# A nanobody against an Actinomycetes anti-sigma factor

The surface covered by this nanobody is largely helical. One side is rich in acidic side chains, and beside it lies a stretch of aromatic and aliphatic ones. It belongs to an anti-sigma factor from an Actinomycetes bacterium, possibly a single domain of that protein. All structures and binding effects described here came from prediction rather than measurement.

Target sequence: MKTSTSASVDLALPLRKEYAQVLRLAVAGIASRLDFNWEQIEDIKLASEEAFLLVMQKKMDKNIHFNFLLRPDRIAVNVVNAHLGSFNMQSYEQKYSFFILTGLMDKVDVVPRNESYFDLKFVKKLY

Starting nanobody: QVQLVESGGGSVQAGGSLRLSCAASGSISSIKFMGWFRQAPGKEREGVAALIVSTGRAYYANSVKGRFTVSLDNAKNTVYLQMNSLKPEDTALYYCAAYTYYLDSGDPFDSSIYWGQGTQVTVSA

Modelled complex:
Amino acid sequence: MKTSTSASVDLALPLRKEYAQVLRLAVAGIASRLDFNWEQIEDIKLASEEAFLLVMQKKMDKNIHFNFLLRPDRIAVNVVNAHLGSFNMQSYEQKYSFFILTGLMDKVDVVPRNESYFDLKFVKKLY
Amino acid sequence: QVQLVESGGGSVQAGGSLRLSCAASGSISSIKFMGWFRQAPGKEREGVAALIVSTGRAYYANSVKGRFTVSLDNAKNTVYLQMNSLKPEDTALYYCAAYTYYLDSGDPFDSSIYWGQGTQVTVSA
């Protein structure tokens, strides 16, 4: 068993496109603590990268804060307190991105903290 | 910089089948996702199916699961949508879409979504 207890990893990155590669490497290392297969790890990497790009495109934050929660049967990828401004699902980009995210992950939640700040939560289950 | 050409649309009776094709050309190595969207008269464009190029995994809108299958022929750079057990509510203009997620540093809103011109699917009762 690669992990017998819950674990939490926090990662803060500059919101510049070159740090998306750092994110992908970090996600691969974190997710490999569980028995995900290669395709599942790729899904988690792609979903994390999509979240990174969504927040970066708003140009309201200089940094992004990821929190990864590992459980024996799942990983939760959280973007903490992202400044998304007025969140608008009418945009084709946001609709396409959301459609992609819900295909990659088992659960996708966008949770408002207030009018401008949100938590994004993506869950991938082993089974 | 990516060009998408759809084909295979047409008219069919309910219960019938159609196969849509979308050939991609240009800077295709940057494509991360390929998929299909549709727009019915008076409705907003909605996702139908998408394929993750790197893994070959496909996923579907709930309304088409079990009836539609998306696939990729890497040798031809062509994505297909096999549509079976068609219903009148599947009537729509179907668009092929290709998505790259890399932003150019000079264009922070660069939408790397490329769309075909659409192919009409009409399903009569």
């Amino acid at each position: 068993m690669k992990t017998s207890t819950s674990a939490s990893v926090d990662l803060a990155l500059p919101l510049r496109k070159e740090y998306a590669q750092v994110l992908r490497l970090a996600v691969a290392g974190i997710a490999s603590r569980l028995d995900f297969n290669w395709e599942q790890i790729e899904d988690i990497k792609l979903a994390s990268e999509e979240a990174f790009l969504l927040v970066m495109q708003k140009k309201m934050d200089k940094n992004i804060h990821f929190n990864f929660l590992l459980r024996p049967d799942r990983i939760a990828v959280n973007v903490v307190n992202a400044h998304l401004g007025s969140f608008n699902m009418q945009s084709y980009e946001q609709k396409y991105s959301f459609f992609i995210l819900t295909g990659l992950m088992d659960k996708v939640d966008v949770v408002p903290r207030n009018e401008s700040y949100f938590d994004l939560k993506f869950v991938k289950k082993l089974y | 910089q990516v060009q998408l050409v759809e084909s295979g649309g047409g008219s069919v009776q309910a219960g019938g089948s159609l196969r849509l094709s979308c050939a991609a050309s240009g800077s295709i190595s940057s494509i991360k996702f390929m998929g299909w969207f549709r727009q019915a008269p008076g409705k907003e464009r909605e996702g139908v199916a998408a394929l993750i190029v790197s893994t070959g995994r496909a996923y579907y809108a709930n309304s088409v699961k079990g009836r539609f299958t998306v696939s990729l022929d890497n040798a031809k750079n062509t994505v297909y949508l096999q549509m079976n057990s068609l219903k009148p509510e599947d009537t729509a203009l179907y668009y092929c879409a290709a998505y790259t997620y890399y932003l150019d540093s000079g264009d922070p809103f660069d939408s790397s979504i490329y769309w075909g011109q659409g192919t009409q699917v009409t399903v009569s009762a």

Numbering runs sequentially along each chain, not by an antibody scheme. Target residues are marked as such; all others are the binder's. At the start, the binding loops CDR1, CDR2 and CDR3 shared the interface with the framework, where Phe37 lay against target Tyr96 and Phe99, and Glu44 paired with target Lys95. Each trial modified the working design, the best one up to that point.

Trial 1. After Phe33→Tyr in CDR1 and Tyr99→Arg and Leu103→Tyr in CDR3, predicted affinity was higher. Tyr33 kept the packing on target Leu46 and Ile100, and added a hydrogen bond to target Glu50. Arg99 still lay against target Tyr96, but also formed a salt bridge with target Glu50 and a hydrogen bond to target Ser97. Position 103 went from grazing the target to no stable contact. Supplying partners for the acidic side chain plausibly helped, though no substitution was tested alone. All three were carried forward.

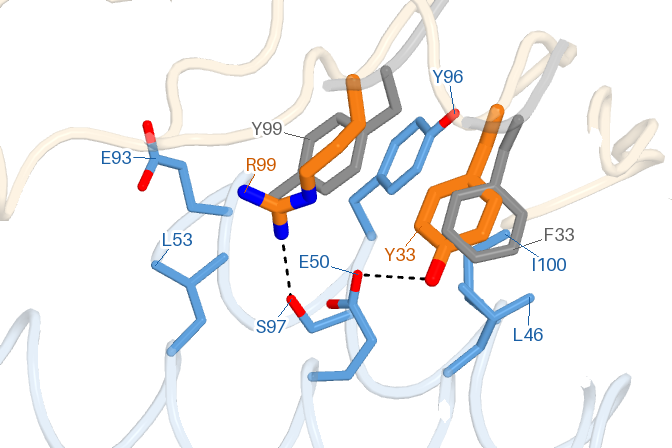
Phe33→Tyr and Tyr99→Arg near target Glu50, Tyr96 and Ile100, with old side chains gray, new ones orange and target residues blue. In every panel, a dashed line is a polar contact in that particular model; the text follows the consensus of the predictions, so the two can differ.

Trial 2. The variant with Tyr59→Trp in CDR2 and Phe109→Leu in CDR3 was predicted to be the stronger binder. Tyr59 had hydrogen-bonded to target Asp43 and touched target Gly103 and Leu104. The larger indole covered target Phe99, Ile100 and Gly103 and bonded to the backbone of target Phe99, a plausible fit for this nonpolar patch. Position 109 moved from target Lys59 to Met56, while Tyr33 lost its bond to target Glu50. Both substitutions joined the working design.

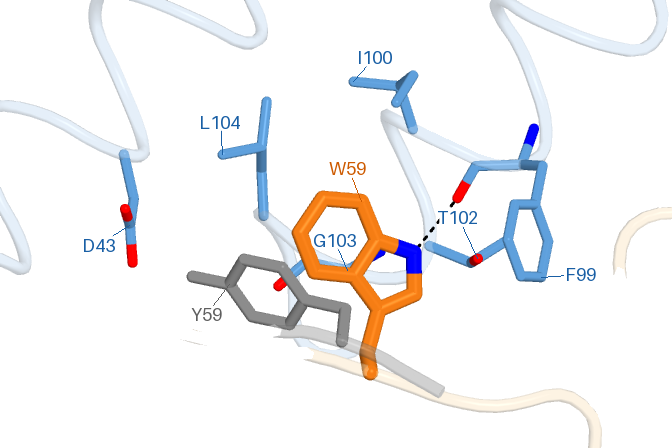
Tyr59→Trp beside target Phe99, Ile100 and Gly103.

Trial 3. With Ile28→Thr and Lys32→Ser in CDR1 and Pro108→Tyr in CDR3, the modelled interface bound about as well as before. Position 28 had no lasting contact either way. Ser32 removed a positive charge near target Arg24 but touched nothing itself. Pro108 had met target Lys17, Leu53 and Met56, and tyrosine kept only the lysine. Relief of repulsion may have offset lost packing. None was kept.

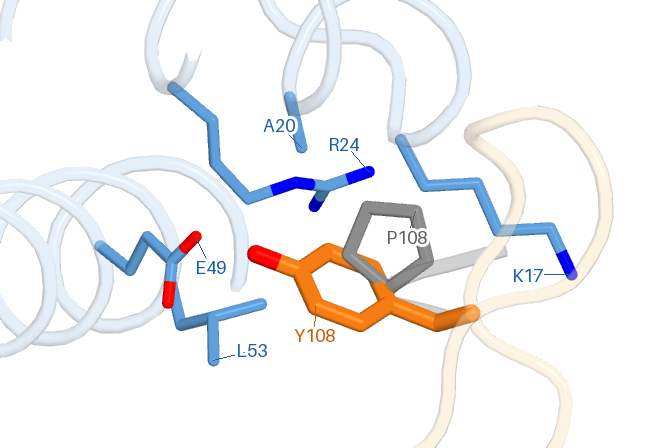
Pro108→Tyr near target Lys17 and Leu53, with the old binder overlaid on the new pose.

Trial 4. Combining Trp59→Tyr with the CDR3 substitutions Tyr101→Gly and Ile113→Ser was likely a wash for predicted binding. Tyr59 retained target Phe99 and Gly103 but lost the backbone bond and target Ile100. Gly101 gave up a hydrogen bond to target Glu50 and packing on target Leu53. Ser113 stayed against target Tyr96 and hydrogen-bonded to target Glu93. New bonds, including ones from Arg45 and Ser54, may have compensated. The working design stood.

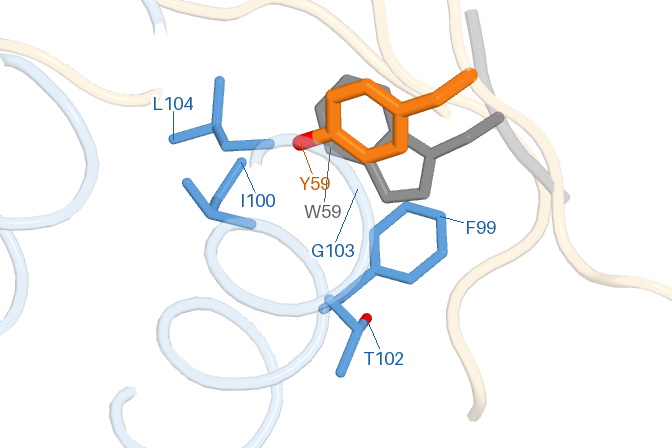
Trp59→Tyr beside target Phe99, Ile100 and Gly103.

Trial 5. The variant carrying Ile52→Asp in CDR2, Arg99→Trp and Leu109→Tyr performed worse than the working design in the predictions. Asp52 lost the nonpolar contact with target Leu104. Trp99 still lay on target Glu50 and Tyr96 but could form no salt bridge. Tyr109 left target Met56 for Lys17, Ala20 and Leu53, and the binder shifted. Removing a positive charge and adding a negative one probably suited this acidic surface poorly, and the variant was dropped.

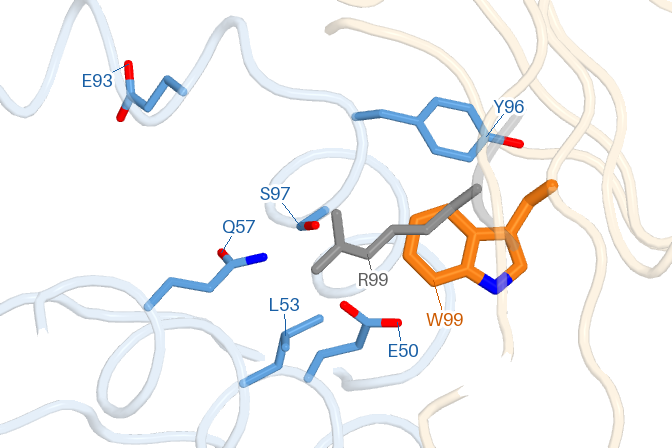
Arg99→Trp near target Glu50, Glu93 and Tyr96.

Trial 6. After Gly106→His and Ser111→Lys in CDR3, computed affinity was about the same. The old residues had only brushed the target, Gly106 at Lys17 and Glu18, and Ser111 at Leu53. Neither longer side chain found a steady partner, which probably explains the lack of effect. Neither was retained.

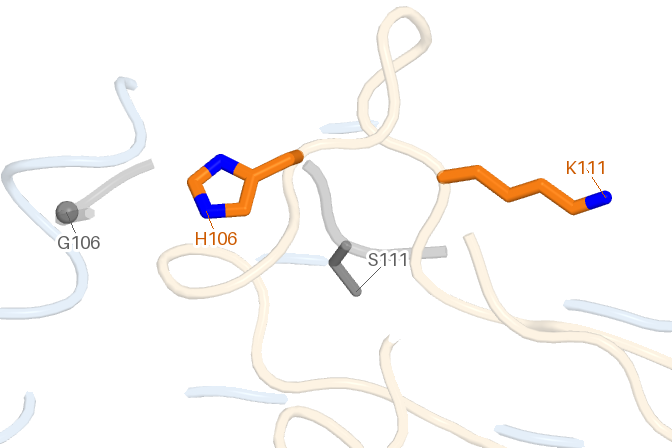
Gly106→His and Ser111→Lys, with the old binder overlaid on the new pose and no target residue near enough to draw.

Trial 7. Built with Tyr103→Arg and Asp107→Asn in CDR3, this variant was predicted to be neither stronger nor weaker. Tyr103 had just reached target Glu49, yet arginine formed no salt bridge there. Asp107 had rested on target Lys17, which asparagine only skimmed. This part of the loop seemed to contribute little at this stage, and the working design stayed.

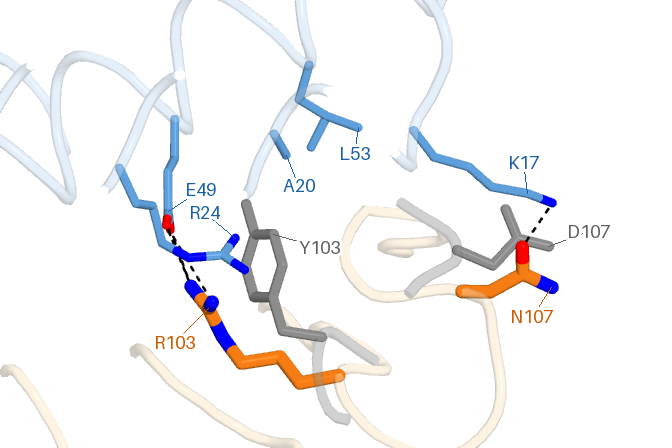
Tyr103→Arg and Asp107→Asn near target Lys17, Arg24 and Glu49.

Trial 8. For the Ile52→Val, Tyr101→Trp and Tyr103→Arg variant, the modelled interface bound no differently overall. The shorter Val52 loosened its contact with target Leu104. Trp101 traded target Glu50 and Leu53 for Leu46 and Glu49, and Arg103 merely grazed target Lys17. Contacts seemed to be exchanged more than added, and nothing was carried forward.

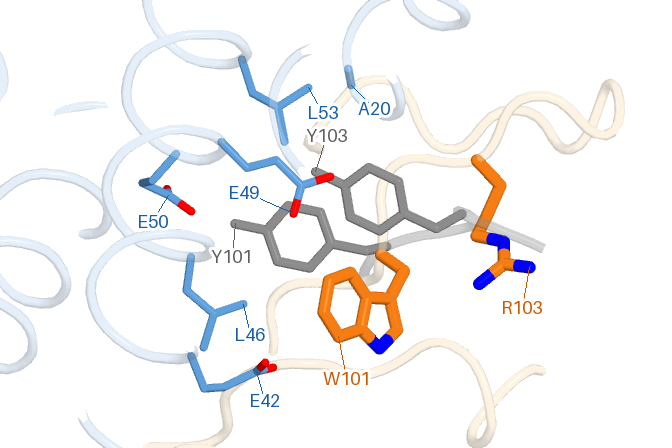
Tyr101→Trp and Tyr103→Arg near target Leu46, Glu49 and Glu50.

Trial 9. Tyr101→Phe with Tyr103→His was predicted to be roughly neutral. Lacking the hydroxyl, Phe101 lost the bond to target Glu50, and it packed on target Glu49 instead of Leu53. His103 made a backbone hydrogen bond to target Lys17. Together with trials 4 and 8, this suggested that the Tyr101 hydrogen bond was dispensable. The working design kept both tyrosines.

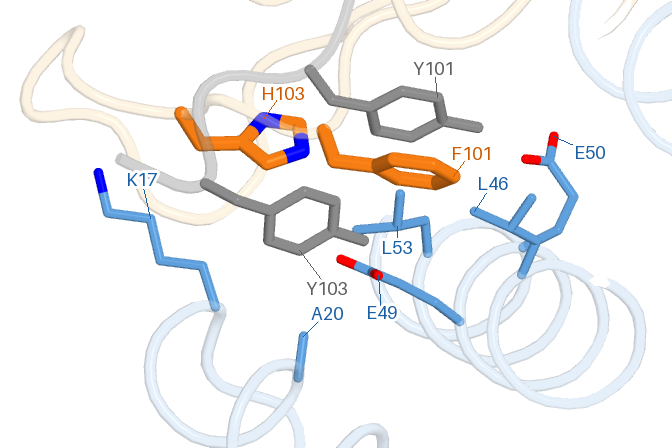
Tyr101→Phe and Tyr103→His near target Lys17, Glu49 and Glu50.

Trial 10. The Gly106→Thr and Ile113→Leu variant performed on par with the working design in the predictions. Thr106 had no consistent contact where glycine had had a faint one. Leu113 packed on target Glu93 and Tyr96 just as isoleucine had, as might be expected of an isomer. Neither was adopted.

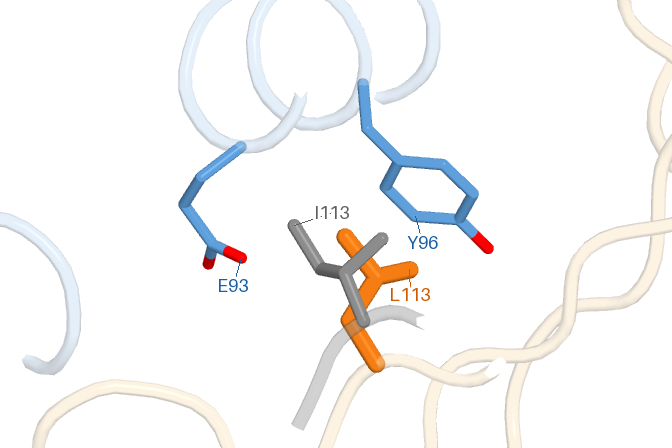
Ile113→Leu against target Glu93 and Tyr96.

Trial 11. After Ala50→Leu in CDR2 and Pro108→Tyr, predicted affinity was much higher. Ala50 had reached only target Phe99, whereas leucine spanned target Tyr96, Phe99 and Ile100, apparently filling a hydrophobic gap. Tyr108 kept target Lys17 and Leu53 but not Met56. New backbone hydrogen bonds joined Ala97 to target Tyr96 and Gly106 to target Arg24. Pro108→Tyr had brought no gain in trial 3, which pointed toward Leu50, but its different companions there left the credit uncertain. Both entered the working design.

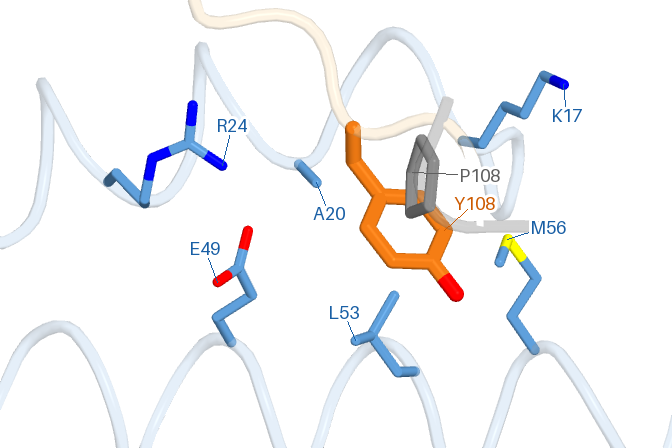
Pro108→Tyr near target Lys17, Leu53 and Met56, with the old binder overlaid on the new pose.

Trial 12. The Tyr33→Met and Gly106→Thr variant was predicted to be the weaker binder. Met33 touched target Leu46, Ile100 and Leu104, but the backbone hydrogen bond from position 33 to target Tyr96 vanished, as did Ala97's contacts with that tyrosine. The backbone bond at position 106 switched from target Arg24 to Lys17. The added nonpolar contact apparently did not repay these disturbances, and the pair was discarded.

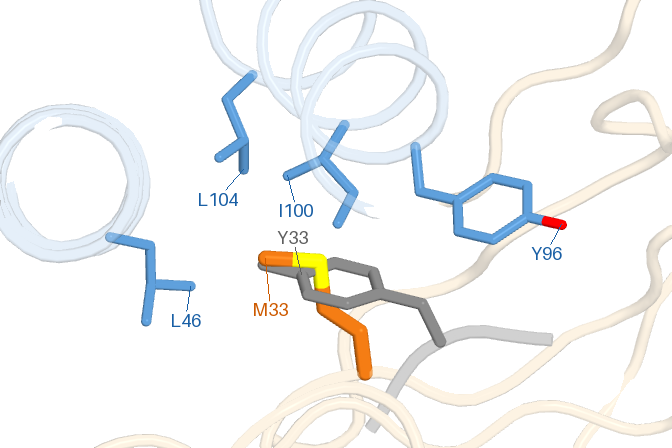
Tyr33→Met among target Leu46, Tyr96, Ile100 and Leu104.

Trial 13. With Gly35→Ser in CDR1 and Tyr101→Trp, the modelled interface bound worse. Gly35 had lightly touched target Tyr96. Serine hydrogen-bonded to it, but both Leu50's packing and Tyr33's backbone bond to that residue were lost. Trp101 kept target Leu53 and swapped target Glu50 for Glu49. Since tryptophan had been tolerated in trial 8, crowding by serine was the likelier cause, though unproven. Neither was kept.

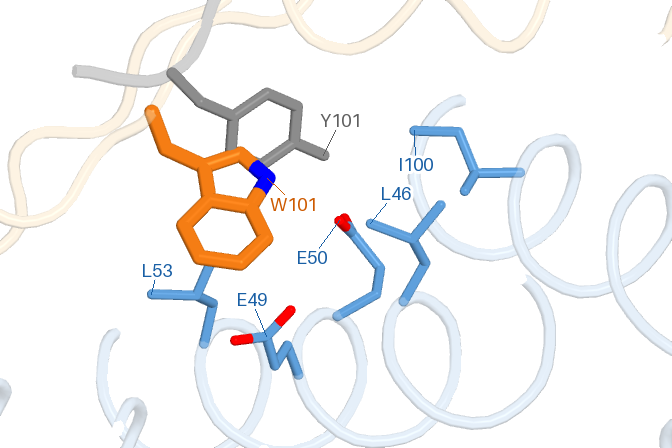
Tyr101→Trp near target Glu49, Glu50 and Leu53.

Trial 14. Arg57→Glu in CDR2 with Tyr108→Leu was likely a large setback for predicted binding. Arg57 had formed a salt bridge with target Asp43, despite lying near target Lys124. Glutamate replaced that attraction with repulsion from the aspartate. Leu108 held target Leu53 but lost target Lys17. Charge reversal was the more obvious explanation, although it was not isolated. The working design was unchanged.

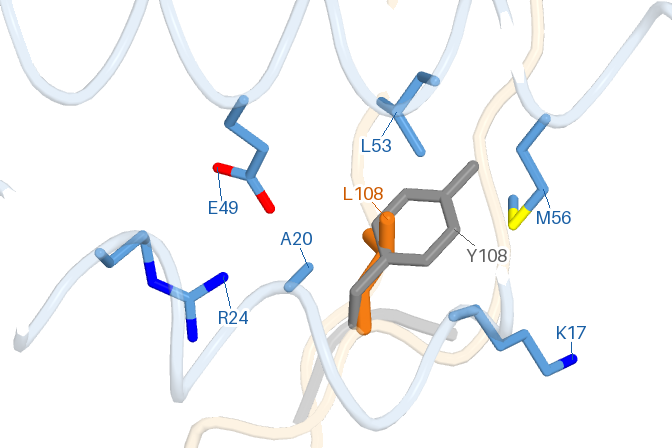
Tyr108→Leu near target Lys17 and Leu53.

Trial 15. The Tyr33→Met, Gly106→Leu and Asp107→Tyr variant fell below the working design in the predictions. Met33 repeated its contacts from trial 12, and again the backbone bonds from positions 33 and 97 to target Tyr96 disappeared. Leu106 lost the bond to target Arg24, and Tyr107 lost aspartate's slight touch on target Gln21. Both methionine variants also replaced Gly106, so either position could have been responsible. This one was set aside.

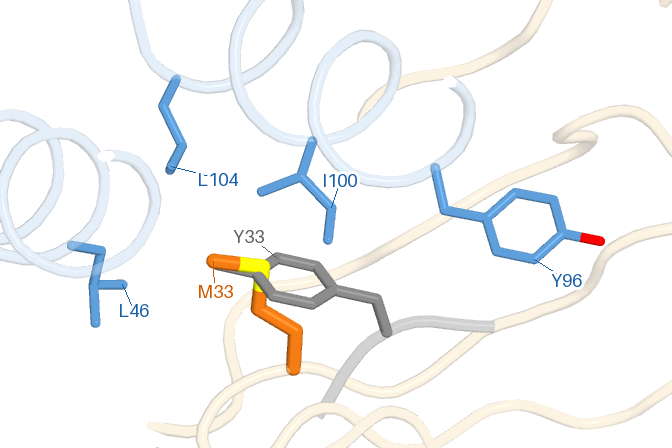
Tyr33→Met beside target Leu46, Tyr96, Ile100 and Leu104.

Trial 16. After Leu50→Phe and Asp107→Asn, computed affinity was far lower. Phe50 kept target Phe99 and Ile100 but exchanged target Tyr96 for Gly103. The binder shifted, Tyr33 and Ala97 lost their backbone bonds to target Tyr96, and Trp59 left target Ile100. Asn107 made no stable contact and had been tolerated in trial 7, so the ring was probably too bulky for the space. Neither substitution was kept.

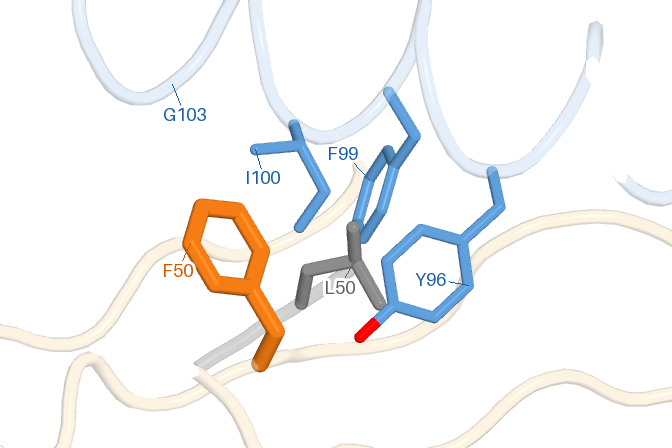
Leu50→Phe among target Tyr96, Phe99, Ile100 and Gly103.

Trial 17. The Leu50→Tyr and Tyr103→Arg variant was predicted to be much the weaker binder. Tyr50 hydrogen-bonded to the backbone of target Ile100 and Leu104, but like phenylalanine it left target Tyr96, and Trp59 lost its backbone bond and its hold on target Ile100. Tyr103, which by then packed on target Arg24 and hydrogen-bonded to target Glu49, gave way to an arginine without steady contacts. Crowding and this loss may both have mattered, and the variant was dropped.

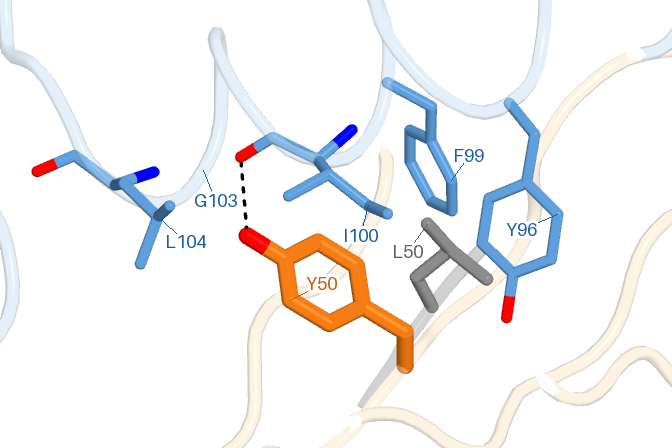
Leu50→Tyr near target Tyr96, Phe99, Ile100 and Leu104.

The best design overall came from trial 11. It carried Phe33→Tyr, Ala50→Leu, Tyr59→Trp, Tyr99→Arg, Leu103→Tyr, Pro108→Tyr and Phe109→Leu, and was predicted to bind far better than the start, with a confidently modelled interface.

Final nanobody: QVQLVESGGGSVQAGGSLRLSCAASGSISSIKYMGWFRQAPGKEREGVALLIVSTGRAWYANSVKGRFTVSLDNAKNTVYLQMNSLKPEDTALYYCAARTYYYDSGDYLDSSIYWGQGTQVTVSA

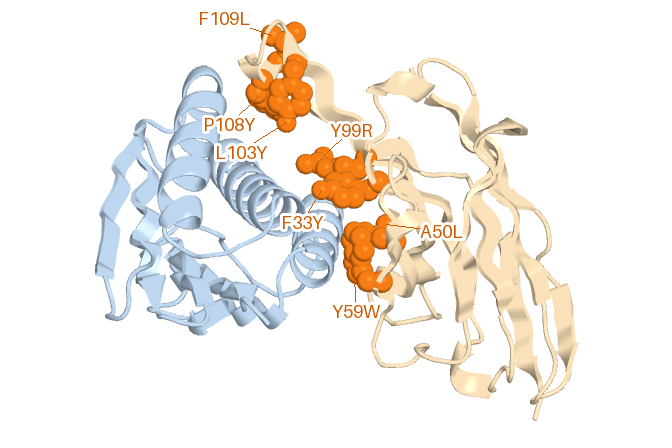
The final complex, with the target pale blue, the binder pale orange and side chains that differ from the start as orange spheres.

The predictions favored a binder fitted closely around target Tyr96, Phe99 and Ile100. That meant a medium aliphatic side chain, leucine, at position 50, aromatics at 33, 37 and 59, and small residues at 35 and 97. Around this core they favored positive charge facing the acids: Arg99 for target Glu50 and Glu93, and Arg57 for target Asp43. At the edge, Tyr103, Gly106 and Tyr108 covered target Lys17, Arg24, Glu49 and Leu53, while positions 101 and 113 appeared more forgiving. Because substitutions always came in groups, these preferences remain inferences. The predictions argued against aromatic rings at 50, acids at 52 or 57, and changes that disrupted several contacts with target Tyr96 at once, even when they added a new hydrogen bond.